Client: My target is a lipocalin-like domain-containing protein from Synechococcales, possibly just one domain of it.

Target sequence: MGLSWLKPSAALLLSTALMGAGFPQPDAKRMVGTWVLTDNDNVPFNLILRSDGSSLTVIGKRHPDLGKPQRMTRNQLLETGSWQRWGNGIRSTYPDGWTDTIQIGPAGPVQWSWKPGSSLNGAPSNHGKAVQLNSLEMGWVGAYKLAPTQKEKTAYLAVLTSNGLAFNNIDQVADGSWSLRTNGSVLIKWTSGWRSLLQRPSTGIPSPGQRFAVQHWRPGVSLDAPASANRSGQRL

Starting nanobody: QLQLVESGGGLVQAGGSLRLSCTASGSTDLMGWFRQGPGKEREFVAVIDLDGDKIYYVDSVKGRFTISRDNAKNTLYLQMNSLKSEDTAVYYCAAQGKGEEMRMYWGKGTRVTVSS

Structure prediction before any mutation:
Amino acid sequence: MGLSWLKPSAALLLSTALMGAGFPQPDAKRMVGTWVLTDNDNVPFNLILRSDGSSLTVIGKRHPDLGKPQRMTRNQLLETGSWQRWGNGIRSTYPDGWTDTIQIGPAGPVQWSWKPGSSLNGAPSNHGKAVQLNSLEMGWVGAYKLAPTQKEKTAYLAVLTSNGLAFNNIDQVADGSWSLRTNGSVLIKWTSGWRSLLQRPSTGIPSPGQRFAVQHWRPGVSLDAPASANRSGQRL
Amino acid sequence: QLQLVESGGGLVQAGGSLRLSCTASGSTDLMGWFRQGPGKEREFVAVIDLDGDKIYYVDSVKGRFTISRDNAKNTLYLQMNSLKSEDTAVYYCAAQGKGEEMRMYWGKGTRVTVSS
């Protein structure tokens, strides 16, 4: 599957006149955090804006059909970029040439995105709503690198999305769902039947770069049984 | 890369039996059967470890399905008895390659239809 688009095309329509006239510029610190952006088809994806100027997107409309065999690549799971104030909001840019923006309008935040090679003066390739998340349980939304083990020598990625989906780039059927345990750890139930527990550190939900313990159980094995495998995870 | 080929699917009346087979192109550790019914997500059915000592089933098939393997032939089996209409699905073989943990390889599936 040679799907090169990562964000759907969109037309810019809305309230352009309203967005520009007399509307206060947002404080950049207030934009920091995890956002849910939707595309023209109302498919969500996450954009994380960090105080150090870095940004991270995790999968949205780019994800494969759930439960279907298709190995995912790193670029299908996430993109790392940078962001800055731009116009009446922010602009996030990535090495592949995509641009995401969040713009503050009179009816609330919206997103506009441009595919590589598009003029930012022209119509966006994609547009939709933007909503900033306030939930502590959504603090795990993001991307993680799982270290090799002696048995599995390949490091791989896992991403958690705000709509409760999880994805990895190691299995051919790469999707799952995630939820919080009562102690604040994350349980991922992979479609492959494996379960993964991302253990919450005593210091709280992992910060970017922080390592934490991960346990895995084979299909059919009770979570009360000893884990089938253990890894170090690192938040990206 | 490890390749898996399923066989043995077909049409059967409720209460009947089928035996599925899956041949792997190389050495495996964990092997198992999964299924995807019409309009449903893929679900775990049964798994068996390399030695055959640890076998797990989804509750809905316990007592009716038996998983087994023949390591000399790199072949996995699923004996399905007392079939019900809700067992209608595409059945997929999955396997962990020797020396791997989370990575699973999948066959293309074999269709089982249980008529009432």

How does this binder sit?

Consultant: All structures and outcomes here are computed, not measured. Numbering runs sequentially along each chain.

In the binder's CDR3 loop, M102 nestles among the target's Y156, W190, W194 and H216, while E101 lies against target T149, K151, E152 and A229. From CDR1, D29 forms salt bridges with target K151 and R218. The framework takes part too: F34, F44 and V47 gather around target P219, and W106 meets the target's D171 loop.

Client: What does the first round, D49Y in CDR2, do?

Consultant: It ranks far higher and becomes the working design. Aspartate only grazes target R218, whereas tyrosine rests against it and hydrogen-bonds to the backbone of target P219. The larger side chain probably fills space that aspartate leaves empty.

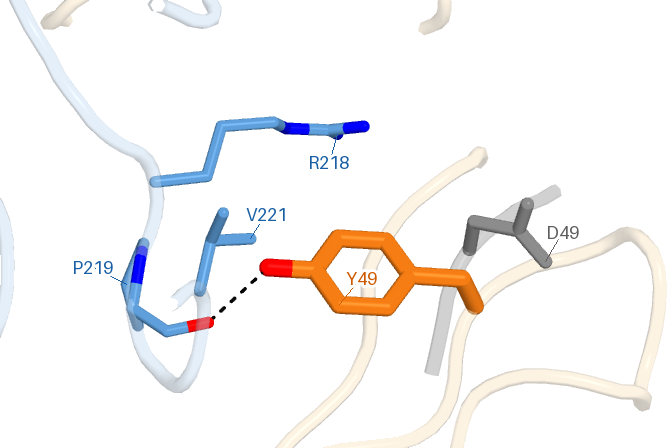
D49Y, with the old side chain gray, the new one orange, and target R218, P219 and V221 blue. Dashes in these pictures mark polar contacts in a single prediction; a bond that most other predictions lack is treated as absent in the text.

Client: And E101D, in CDR3?

Consultant: That mutation is predicted to be deleterious, so E101 stays. Glutamate hydrogen-bonds to target T149, pairs with R231 and lies along K151, E152 and A229. Aspartate keeps only the E152 contact. The charge is the same, which suggests that reach matters.

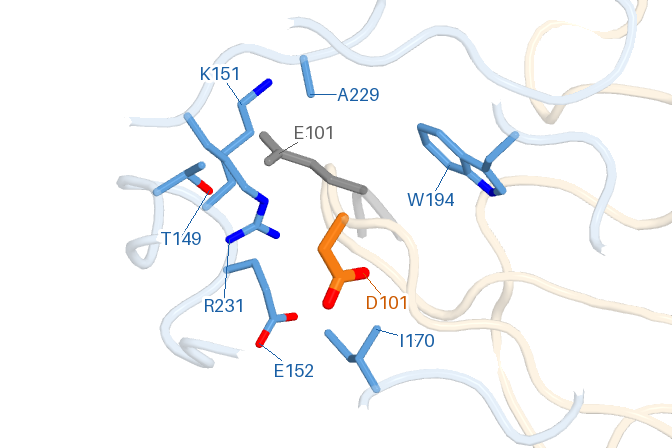
E101D beside target T149, K151, E152 and R231.

Client: How does M102S fare next door?

Consultant: It ranks far lower and is dropped. Methionine occupies a largely hydrophobic pocket of target Y156, I170, W190, W194 and H216, while serine cannot be placed reliably. A small polar group would presumably leave that pocket unfilled.

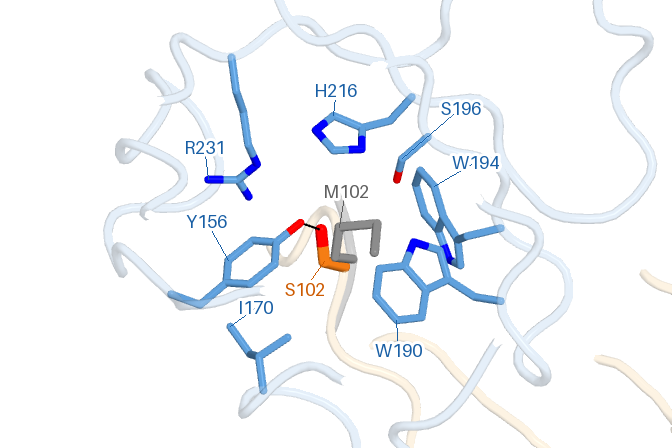
M102S amid target Y156, I170, W190, W194 and H216.

Client: What about G99N, earlier in that loop?

Consultant: This is predicted to be beneficial and joins D49Y in the working design. Both residues merely brush target K151 and E152, so the contacts don't explain the gain. Replacing a flexible glycine might steady the loop.

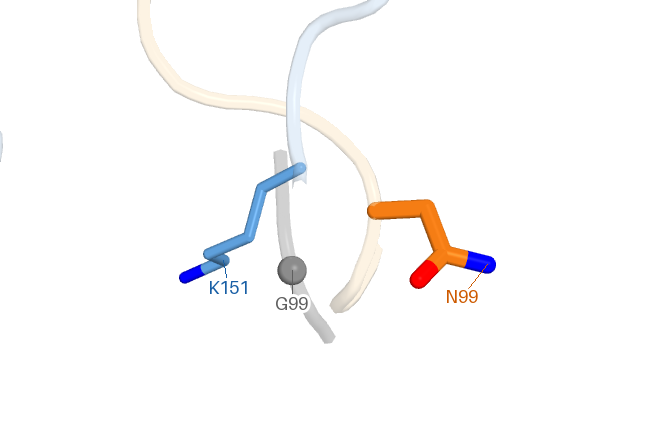
G99N near target K151.

Client: Back in CDR2, what happens with Y49T?

Consultant: The design ranks far lower, and Y49 is kept. Threonine hardly reaches target R218 and loses the hydrogen bond to P219. Like aspartate, it seems too short for this spot.

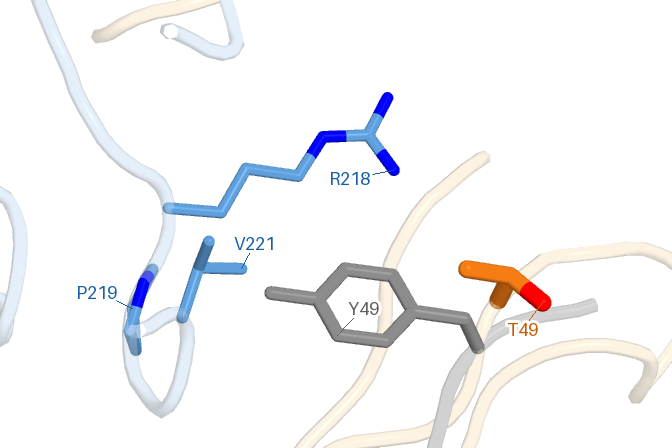
Y49T with target R218, P219 and V221.

Client: And M102W?

Consultant: It is predicted to be strongly deleterious. Tryptophan still meets target Y156, I170 and W194, but gives up W190 and H216. Its rigid double ring probably cannot settle where methionine does, so M102 remains.

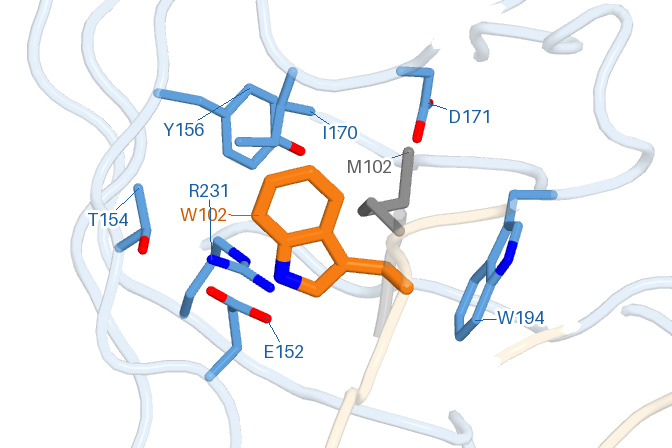
M102W among target Y156, I170 and W194.

Client: What does M102V give?

Consultant: A lower rank, leaving the working design unchanged. Valine touches target I170 and H216 but loses the aromatic Y156, W190 and W194. Being hydrophobic appears insufficient when the side chain is short and branched.

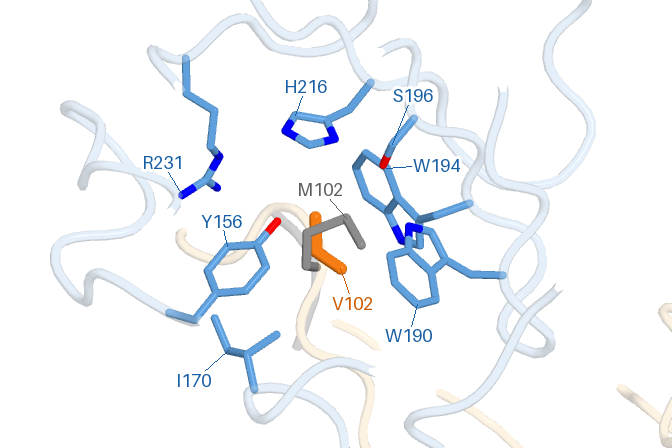
M102V with target Y156, I170, W190, W194 and H216.

Client: How about Y49L?

Consultant: That is predicted to be neutral, and tyrosine stays. Leucine lies against target R218 without the hydrogen bond to P219. Taken with aspartate and threonine, this suggests that packing matters more than that bond. Nearby changes blur the comparison, though: R218 trades the binder's D29 and Q96 for its D51.

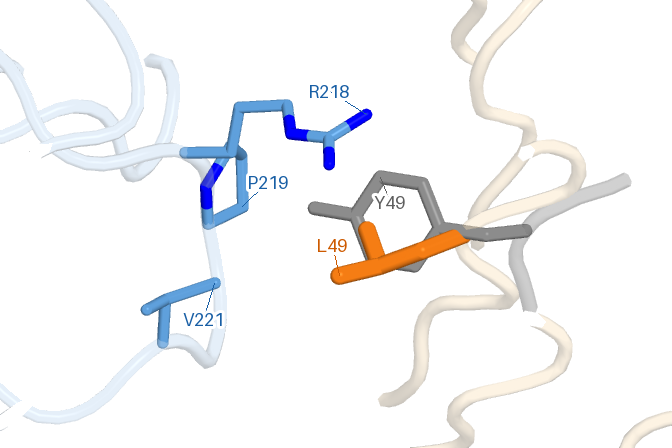
Y49L alongside target R218, P219 and V221.

Client: What comes of Y56Q, on the strand leaving CDR2?

Consultant: It ranks far lower and is set aside. Tyrosine covers target G220 and V221, whereas glutamine retains only G220. A broad ring probably suits the nonpolar valine better than a flexible amide does.

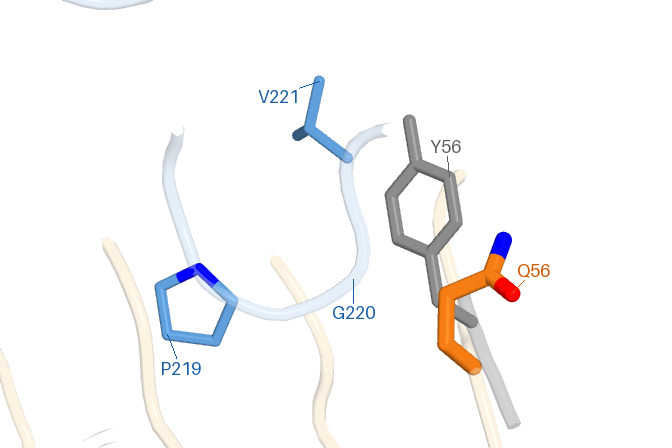
Y56Q by target P219, G220 and V221.

Client: And E100Q, in CDR3?

Consultant: The mutation is predicted to be deleterious, so E100 is retained. Either residue only skims target K151 and E152, leaving no clear local explanation. Elsewhere, binder D29 switches from target R218 to K151 and binder E101 loses its packing against target T149, which may contribute.

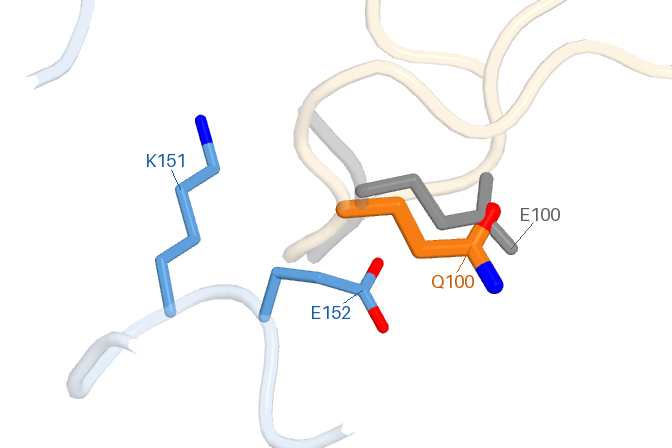
E100Q next to target K151 and E152.

Client: Further along that loop, what does M104W do?

Consultant: It ranks far lower and is not carried forward. Methionine leans on target W194 while its backbone hydrogen-bonds to D171. Tryptophan instead contacts target P219 and bonds to the backbone of S192, and binder W106 loses its own contact with S192. The bulky ring seems to be pushed elsewhere, disturbing its neighbours.

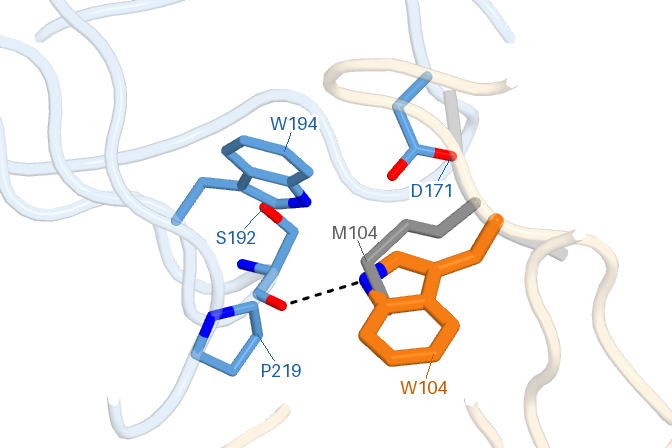
M104W with target D171, S192, W194 and P219.

Client: What about D29S, in CDR1?

Consultant: Serine is predicted to be deleterious there, so D29 stays. The salt bridge to target R218 gives way to a glancing touch. Binder D51 pairs with R218 instead, but apparently does not make up the loss. A similar exchange is tolerated with Y49L, so the bridge may not be the whole story.

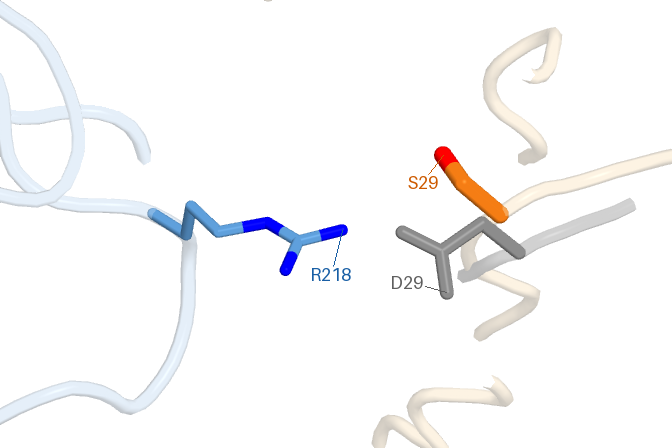
D29S near target R218.

Client: How does M102F compare?

Consultant: It ranks lower, and the working design keeps methionine. Phenylalanine reaches the same target residues, Y156, I170, W190, W194 and H216, so those contacts alone don't account for the drop. A flexible chain may follow the pocket's shape better than a flat ring.

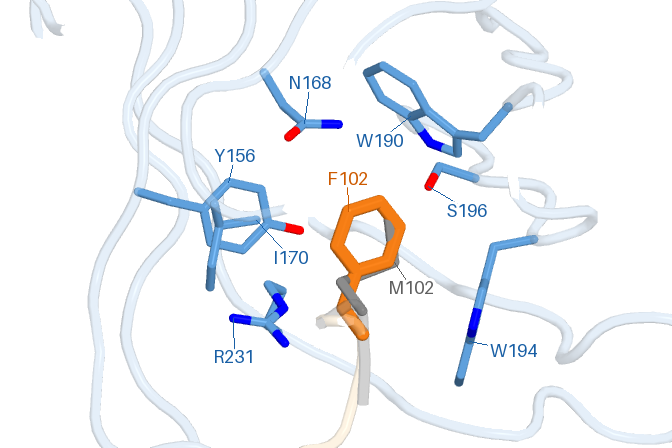
M102F amid target Y156, I170, W190 and W194.

Client: And Q96E, at the base of CDR3?

Consultant: It is predicted to be beneficial and enters the working design. Glutamine hydrogen-bonds to target R218, while glutamate lies against target W194 and hydrogen-bonds to it, plausibly through the indole NH. Binder D29 also gains a salt bridge to target K151, and binder R103 a hydrogen bond to target T154, although M102 loses target H216. The benefit may reflect this wider adjustment.

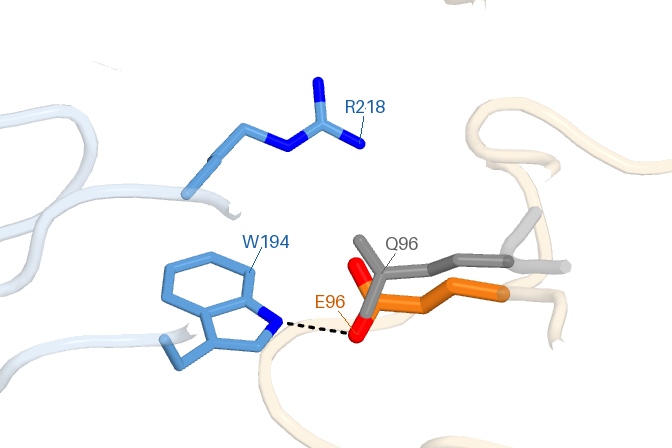
Q96E with target W194 and R218.

Client: What happens with R103H, in the same loop?

Consultant: The rank is about the same, so R103 remains. Arginine forms a salt bridge with target E152 and a hydrogen bond with T154, but sits near the target's positive R71. Histidine keeps the packing against E152 and I170 and hydrogen-bonds to E152. Reduced repulsion may offset the lost bonds.

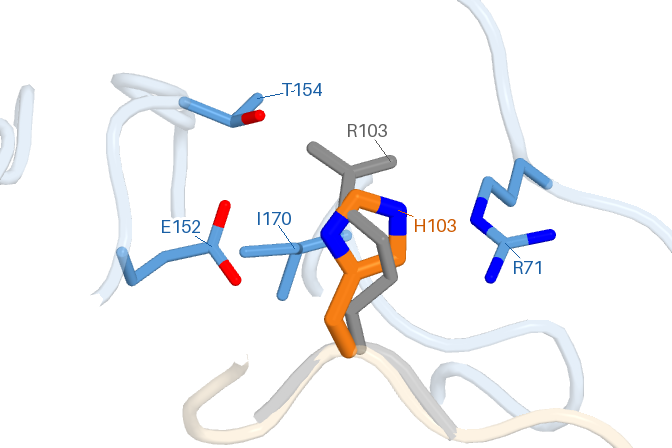
R103H among target R71, E152, T154 and I170.

Client: Which design ranks highest overall?

Consultant: D49Y+G99N+Q96E, which ranks far higher than the start and has a confidently predicted interface.

Its sequence: QLQLVESGGGLVQAGGSLRLSCTASGSTDLMGWFRQGPGKEREFVAVIYLDGDKIYYVDSVKGRFTISRDNAKNTLYLQMNSLKSEDTAVYYCAAEGKNEEMRMYWGKGTRVTVSS

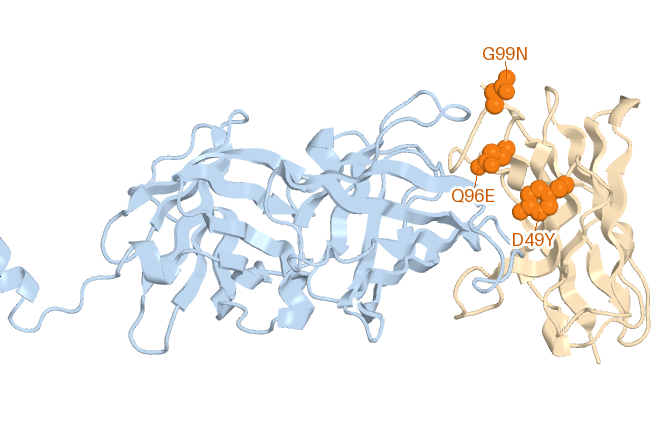
The whole final complex, with the target pale blue, the binder pale orange and the D49Y+G99N+Q96E side chains as orange spheres.

Client: So what does this target want from a binder?

Consultant: The predictions favor methionine at binder position 102 for the target's aromatic pocket, with M104 and E96 against target W194. Along the target's loop from R218 to V221, they favor tyrosine or leucine at binder position 49, tyrosine at 56 and aspartate at 29. In CDR3, E101 supplies the reach to target T149 and R231, N99 and E100 are preferred for less clear reasons, and 103 accepts arginine or histidine.

They argue against short side chains at 49, 101 and 102, aromatic rings at 102, tryptophan at 104, glutamine at 56 or 100, and serine at 29.